Side-chain preferences in a minibinder for a nucleoside 2-deoxyribosyltransferase

An arginine on a loop of the target, flanked by a phenylalanine and a glycine, marked the site studied here on the nucleoside 2-deoxyribosyltransferase of Variovorax guangxiensis. The binder was a helical protein of 94 residues. Nothing was tested at the bench, and all structures and effects on binding were computed.

Target sequence: MPTRPRVYLAGPDVFRPDAEQHFAMLAAVCERHGLEALSPFDGEVDATSAQAIYDANMAKLRAADGVVANLAPFRGEEPDSGTVFEVGVAAARGVPVVGYGAQKLAPGLAGAVTLAESAEEAIRVMAGVLKQRP

Starting binder: SREENRLFEELRERLREALEEIEEIRKFHPDDPLLDLVYTQIEIIKALISRFKKTPDGTPEKKSVLEKLEKLMEELEEDVERMFEEAEEEEANQ

This is the structural model for those sequences.
């Protein structure tokens, strides 16, 4: 039986005071659209350093069939740099990326993503992209 | 144990409060260099929180994880306090 496609939820949302509830809501939206959410919270911990966290996040990106990214301005006018890096990795590997939270992006980033108007729309668009496999 | 779980829940509330304070700093002082440090500290703390939940009760490993979490939480709180002190000093120098 085919497994549900896995979508990595990238963004600075991990730094929200309500991050746990917020990701639970996003995961529920993913499930309603037939997707399994990969959350930055759900790592097995060997992480006692920035390097270990980076390695764990790269492993999730390698496991993901798609990336839904929060690209809202985070520090000043720019999106979270860690999220932008993850989008770049996904794009270079041919993994589809749908972003939300931004109205326009710098040219390099704009070429790597499809923009949606909300997190739920981004998840719905991603579900459509992943269901169109030959 | 019951006491370990109580200390853990207090730590989660302390983290939530720190995140509220950091969000204010981010909004009003987005270029503060300490933000990079505290976000790294938060990711490590969240990873250890996950480890604590998955470690069996009554093991030395669970106690060790809780001790690391307490130490890291204290360091985070000190760094957040420094960020507010620097913001106040900057305003006073205007």
């Amino acid at each position: 039986m085919p497994t549900r496609p896995r979508v990595y939820l990238a963004g600075p949302d991990v730094f929200r005071p309500d991050a746990e509830q917020h990701f639970a809501m996003l995961a529920a939206v993913c499930e309603r659209h037939g997707l399994e959410a990969l959350s930055p919270f759900d790592g097995e911990v060997d992480a006692t350093s920035a390097q270990a966290i980076y390695d764990a996040n790269m492993a999730k990106l390698r496991a993901a069939d798609g990336v839904v990214a929060n690209l809202a301005p985070f520090r000043g006018e720019e999106p979270d740099s860690g999220t932008v890096f993850e989008v770049g990795v996904a794009a270079a590997r041919g993994v589809p990326v749908v972003g939300y939270g931004a109205q326009k992006l710098a040219p390099g980033l704009a070429g790597a993503v499809t923009l949606a108007e909300s997190a739920e729309e981004a998840i719905r668009v991603m579900a459509g992209v992943l269901k169109q496999r030959p | 144990s019951r006491e370990e779980n109580r200390l853990f829940e207090e730590l989660r509330e302390r983290l939530r409060e720190a995140l509220e304070e950091i969000e204010e700093i981010r909004k009003f002082h987005p270029d503060d260099p300490l933000l990079d440090l505290v976000y790294t500290q938060i990711e490590i703390i969240k990873a250890l929180i996950s480890r604590f939940k998955k470690t069996p009760d009554g093991t030395p490993e669970k106690k060790s994880v809780l001790e690391k979490l307490e130490k890291l939480m204290e360091e985070l709180e000190e760094d957040v306090e420094r960020m507010f002190e620097e913001a106040e000093e900057e305003e006073a120098n205007q």

In the starting model, the binder's first helix lay against target Pro17, and the following loop met the arginine, target Arg75. Its second helix ran past target Phe74, Phe15, Val14 and Phe41 to an acidic loop containing Glu44 and Asp46. Each variant was made from, and compared with, the best design so far, called the reference. Edited residues always belong to the binder.

(1) The first variant had leucine in place of Thr40, which grazed target Ala50, and arginine in place of Lys54, which formed a salt bridge with target Glu44. It was predicted to bind worse and was set aside. Leu40 packed against Ala50, while Arg54 exchanged the salt bridge for a hydrogen bond to the backbone of target Gly43. The cost could not be assigned to either edit alone.

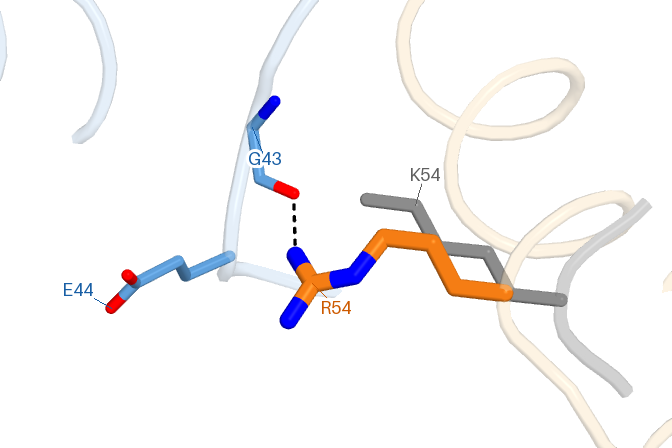
Arginine in place of Lys54 near target Gly43 and Glu44, with the old side chain gray, the new one orange and target residues blue. In every panel, a dashed line is a polar contact in that particular model; the description keeps to bonds found in a majority of the models.

(2) Tyrosine in place of Glu43, which lay against target Phe15 and Ile53, was combined with glycine in place of Ser50, which hydrogen-bonded to the backbone of target Gly43. The pair was predicted to be harmless but no improvement, so the reference stood. The ring additionally reached target Val14 and Phe41, and binder Arg51 paired with target Asp46. However, Gly50 made no lasting contact and binder Ile44 lost target Ser49 and Ile53, so gains and losses may have cancelled.

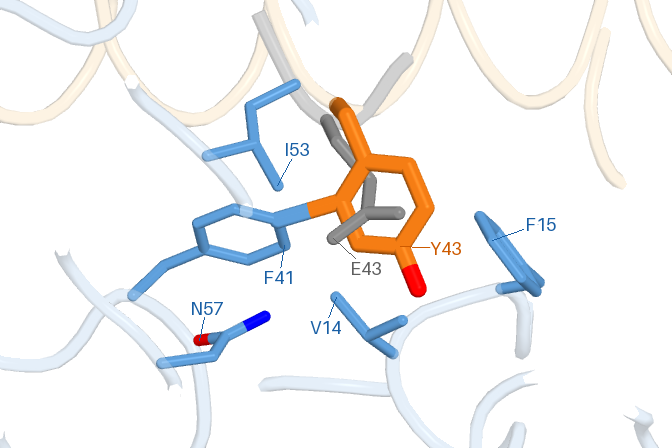
Tyrosine in place of Glu43, with target Val14, Phe15, Phe41 and Ile53.

(3) Arginine was put in place of both Lys46, which rested on target Val14 and Phe41, and Lys54, the partner of target Glu44. These edits were expected to help and entered the reference. Arg46 stayed on Phe41 and hydrogen-bonded to the Val14 backbone, Arg54 lay against Glu44 and bonded to the backbone of target Gly43, and binder Arg51 paired with target Asp46. Arginine's broad guanidinium group suits backbone carbonyls, a plausible source of the gain. Since Arg54 had also appeared in the weaker first variant, it did not guarantee improvement.

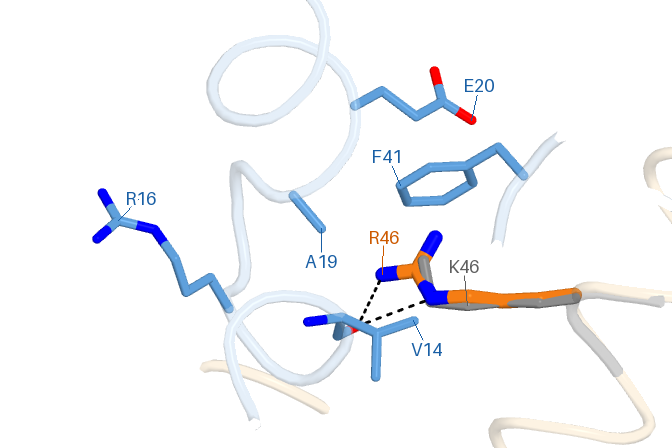
Arginine in place of Lys46, with target Val14, Arg16 and Phe41.

(4) Leu19 packed against target Phe15 and Pro17, and Arg54 engaged target Gly43 and Glu44. With tyrosine in place of Leu19 and glutamate in place of Arg54, the binder was predicted to bind worse, and neither edit was kept. Tyr19 added target Arg16, but binder Arg12 lost its salt bridge to target Glu20 and binder Glu20 left Pro17. Glu54 found no stable partner. The ring may have displaced the first helix, and the acidic loop probably repelled the glutamate.

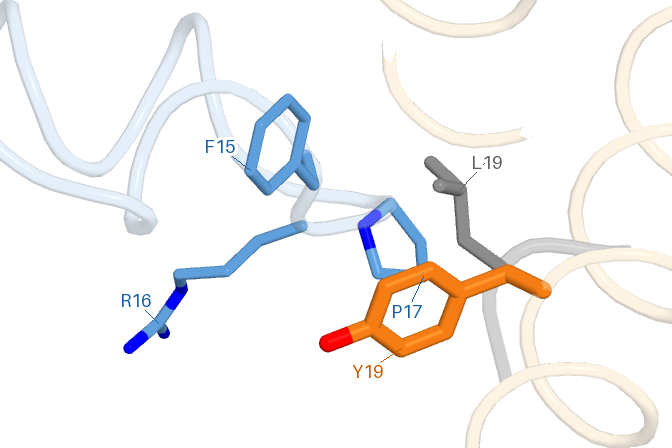
Tyrosine in place of Leu19, with target Phe15, Arg16 and Pro17.

(5) This variant carried aspartate in place of Pro30 and valine in place of Tyr39. The proline had touched target Arg75 and Gly76, its backbone hydrogen-bonding to Arg75, while the tyrosine had lain against target Phe15 and Phe74. The edits were predicted to be very harmful and were dropped. Asp30 kept the Arg75 contacts and bonded to the Gly76 backbone, and Val39 still touched both phenylalanines, so the contacts explained little. Proline's rigidity or the broad aromatic surface may have been missed.

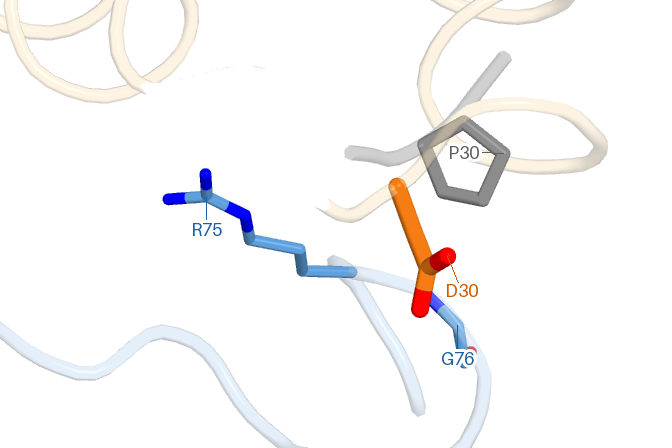
Aspartate in place of Pro30, with target Arg75 and Gly76.

(6) Glutamine in place of Pro30, beside target Arg75 and Gly76, came with methionine in place of Arg54, beside target Gly43 and Glu44. The combination was expected to hurt and was not retained. Gln30 made the same contacts as aspartate had, and binder Ala47 gained target Val45. Met54 packed against Gly43 and Glu44 but offered neither charge nor hydrogen bond. A looser binder loop or a poorer match to the acidic surface could have been responsible.

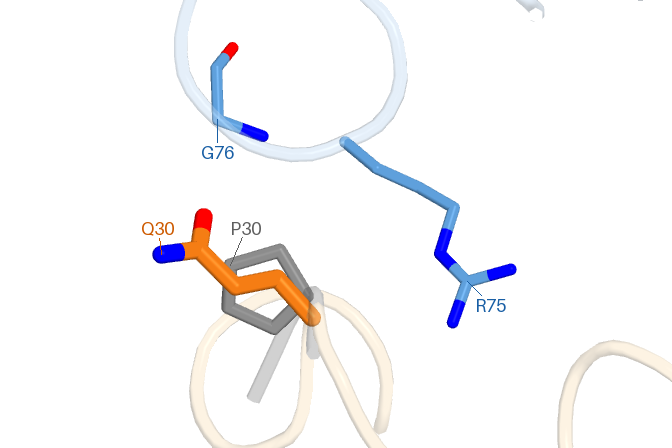
Glutamine in place of Pro30, with target Arg75 and Gly76.

(7) Leucine in place of Asp32, histidine in place of Tyr39 and glycine in place of Ser50 were introduced together. Asp32 had bonded through its backbone to target Arg75, Tyr39 had contacted target Phe15 and Phe74, and Ser50 by now only brushed target Phe41 and Gly43. The variant was predicted to bind better and became the reference. Leu32 preserved the backbone bond, His39 kept a ring against both phenylalanines, and Gly50 had no persistent partner. Binder Arg46 gained packing on target Val14, perhaps reflecting a closer fit, but no single edit could be credited.

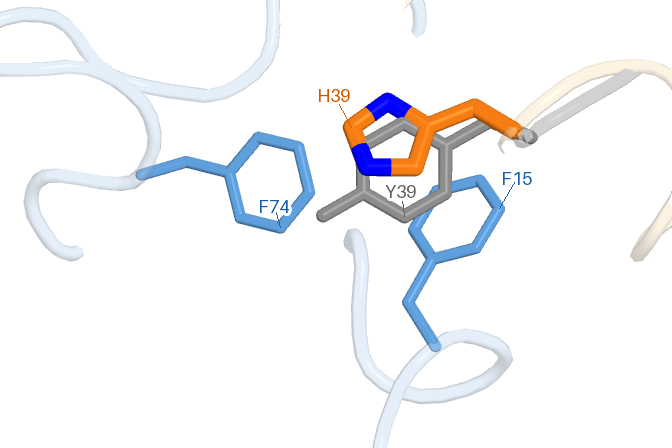
Histidine in place of Tyr39, with target Phe15 and Phe74.

(8) Arg46 packed against target Val14 and Phe41 and bonded to the backbones of target Val14 and Arg16, while Arg51 paired with target Asp46. Leucine in place of Arg46, with histidine in place of Arg51, was expected to hurt severely and was rejected. The binder could no longer be placed reliably on the target, so new contacts could not be described. Leucine's side chain cannot form hydrogen bonds and histidine is mostly uncharged, which suggested that important polar anchoring had been removed.

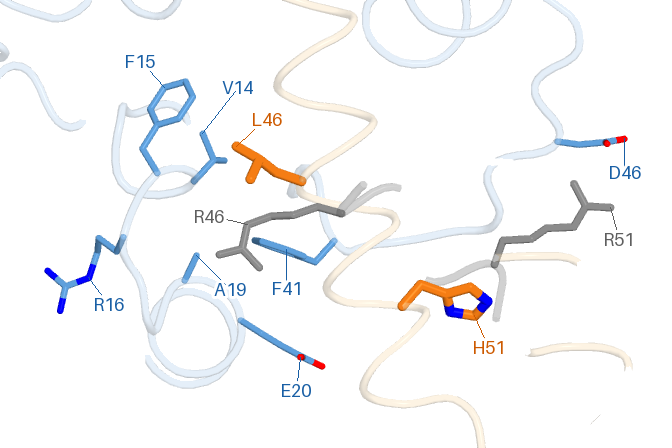
Leucine in place of Arg46 and histidine in place of Arg51, with target Val14, Arg16, Phe41 and Asp46.

(9) The edits here were leucine in place of Glu20, leucine in place of Arg26 and valine in place of Glu43. The original residues had touched, respectively, target Pro17, target Phe74 and Arg75, and target Phe15 and Ile53. The variant was predicted to bind far worse, leaving the reference unchanged. Leu20 kept Pro17, but Leu26 lost Arg75, Val43 traded Phe15 for target Val14, and binder His39 left Phe74. Weaker contact with the target's arginine loop may have outweighed new packing by binder Ile22 on Phe15 and binder Ile42 on Val14.

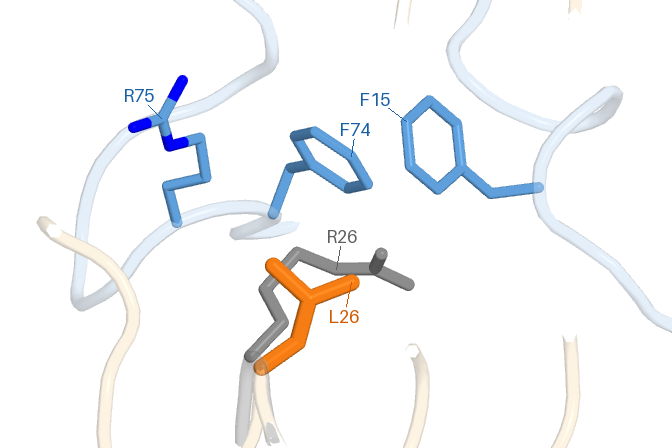
Leucine in place of Arg26, with target Phe15, Phe74 and Arg75.

(10) Lysine in place of Pro30, at target Arg75 and Gly76, was paired with glutamine in place of Lys68, a third-helix residue without a regular target partner. Together they were predicted to be harmful and were discarded. Lys30 reproduced the proline's contacts, Gln68 stayed out of the interface, and binder Ala47 gained target Ala47. Acidic, neutral and basic replacements of Pro30 had all accompanied losses, pointing to loop rigidity more than charge, although none was tested alone.

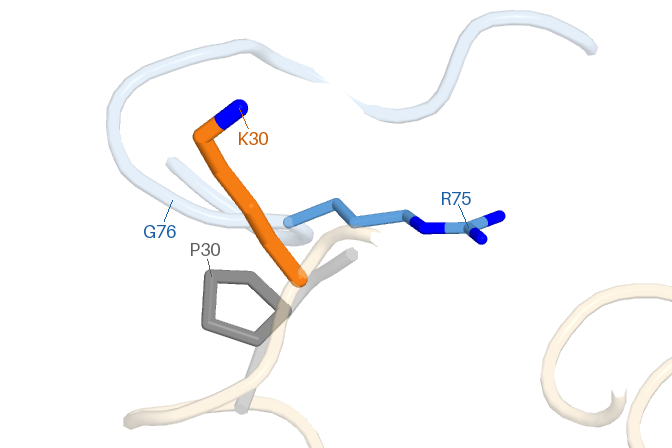
Lysine in place of Pro30, with target Arg75 and Gly76.

(11) This variant had leucine in place of Glu43, which touched target Phe15 and Ile53, and glutamate in place of Arg46, which contacted target Val14, Arg16 and Phe41. It was predicted to bind worse and went no further. Leu43 added Val14 to its partners, whereas Glu46 retained only Phe41. A carboxylate cannot donate hydrogen bonds to backbone carbonyls, making position 46 the likelier cause, in agreement with the eighth variant.

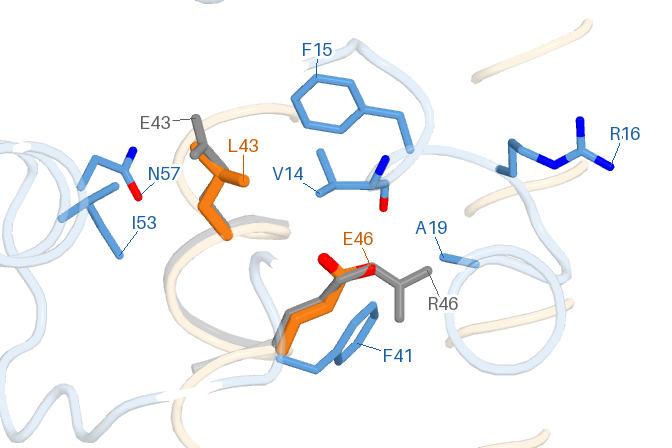
Glutamate in place of Arg46 and leucine in place of Glu43, with target Val14, Phe15, Arg16, Phe41 and Ile53.

(12) Lysine was put in place of both Arg51, salt-bridged to target Asp46, and Glu67, which had no consistent target contact. The edits were expected neither to help nor to hurt and were not adopted. Lys51 only skimmed Asp46, and Lys67 remained uninvolved. That salt bridge therefore seemed dispensable, at least with the positive charge preserved.

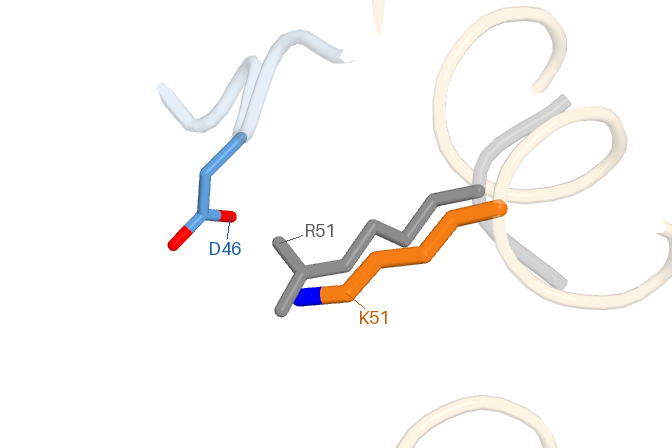
Lysine in place of Arg51, with target Asp46.

(13) Leu19 lay against target Phe15, Arg16 and Pro17, while Ala47 scarcely reached target Val45, Ala47 and Ile53. Alanine in place of Leu19, with leucine in place of Ala47, was predicted to be helpful, and both edits were carried forward. Ala19 kept only Pro17, but Leu47 packed against target Gly43 and Val45. Binder Glu43, Leu48 and Ile49 gained target Val14, Val45 and Phe41, respectively, although binder Arg51 lost target Asp46. Less bulk at one position and more at the other may have seated the second helix more closely.

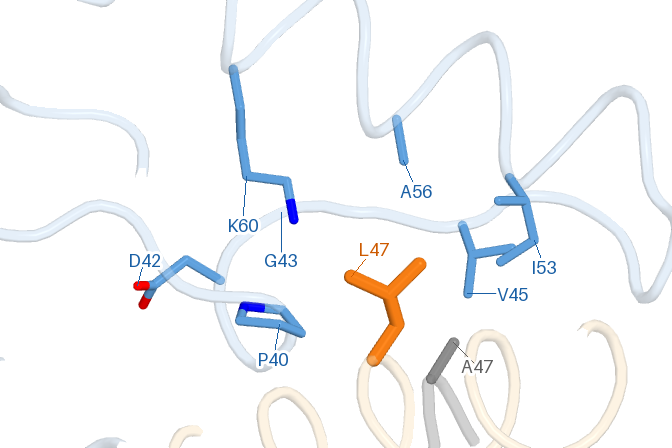
Leucine in place of Ala47, with target Gly43, Val45 and Ile53.

(14) Lysine in place of Asp31, which grazed target Arg75, accompanied tyrosine in place of Glu43, now against target Val14, Phe15 and Ile53. This pair was expected to hurt and was set aside. Tyr43 added target Pro40 and a hydrogen bond to target Asn57, and binder Arg46 reached target Ala19. However, binder Leu47 lost target Gly43 and binder Ile49 lost target Phe41. Lys31 remained marginal, though its charge may have been unwelcome near Arg75.

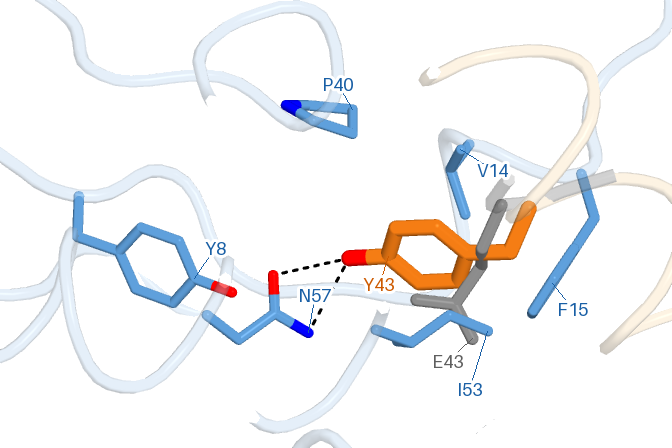
Tyrosine in place of Glu43, with target Val14, Phe15, Pro40, Ile53 and Asn57.

(15) Asparagine in place of Gln41, which had no lasting target contact, was combined with lysine in place of Arg51, now salt-bridged to target Glu44 and bonded to the backbone of target Val45. The variant was predicted to bind about as well, and the reference was kept. Asn41 found no partner, and Lys51 merely brushed Val45. Again, the specific bonds of Arg51 appeared to matter little.

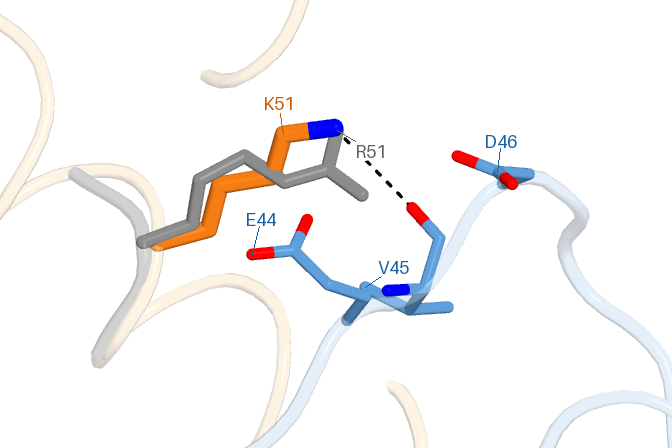
Lysine in place of Arg51, with target Glu44, Val45 and Asp46.

(16) Tyrosine in place of Glu43, at target Val14, Phe15 and Ile53, was tried with valine in place of Leu72, which touched target Thr48. The edits were predicted to be harmless, without benefit, and were not kept. Val72 held Thr48, and Tyr43 again reached target Pro40 and bonded to target Asn57. Binder Thr40, Arg46 and Leu47 gained target Ile53, Ala19 and Ala56, respectively, but Leu47 lost target Gly43. The ring seemed to disturb neighbouring packing as it added its own.

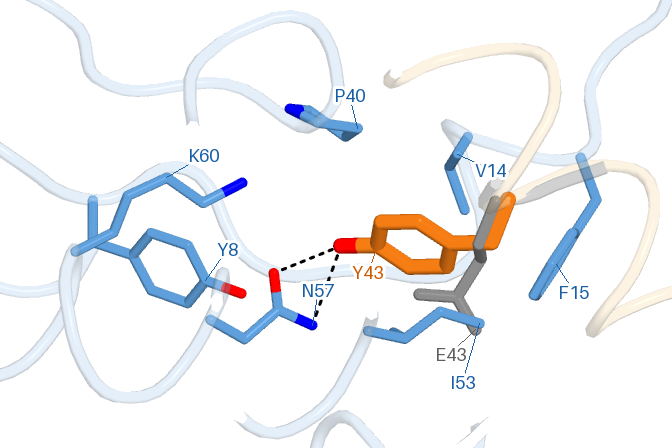
Tyrosine in place of Glu43, with target Val14, Phe15, Pro40, Ile53 and Asn57.

The best design was the thirteenth variant, which differed from the start at Ala19, Leu32, His39, Arg46, Leu47, Gly50 and Arg54. It was predicted to bind far better than the starting binder, with a confidently modelled interface.

Final binder: SREENRLFEELRERLREAAEEIEEIRKFHPDLPLLDLVHTQIEIIRLLIGRFKRTPDGTPEKKSVLEKLEKLMEELEEDVERMFEEAEEEEANQ

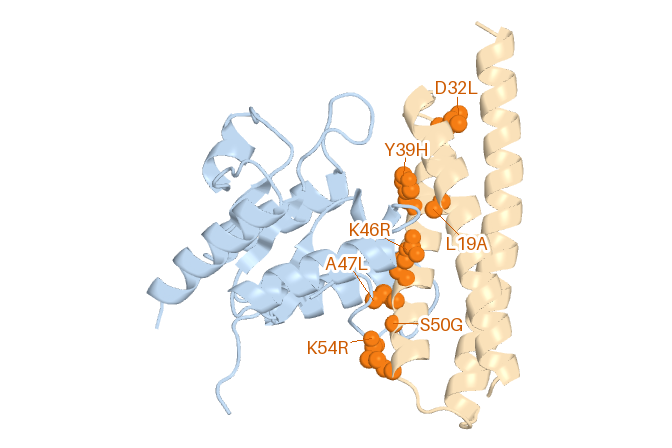
The final complex, with the target pale blue, the binder pale orange and side chains that differ from the start as orange spheres.

Because edits always came in groups, the preferences of single positions remained inferences. The predictions favored arginine at binder position 46, packing against target Val14 and Phe41 and bonding to the target backbone. They also favored a positive residue at 54, facing the acidic loop, and leucine at 47 against target Val45, together with a small residue at 19. Around target Phe15, Phe74 and Arg75, the preferred binder kept Arg26, Pro30 and the salt bridge from Asp36, with a ring at 39. Position 51 accepted either arginine or lysine, and position 50 needed no side chain.

The predictions argued against replacing Pro30, placing acidic or nonpolar residues at 46 or 54, and shortening the side chains at 26 or 39 to aliphatic ones. Additional contacts were not sufficient in themselves, since no variant with tyrosine at 19 or 43 was predicted to bind better than its reference.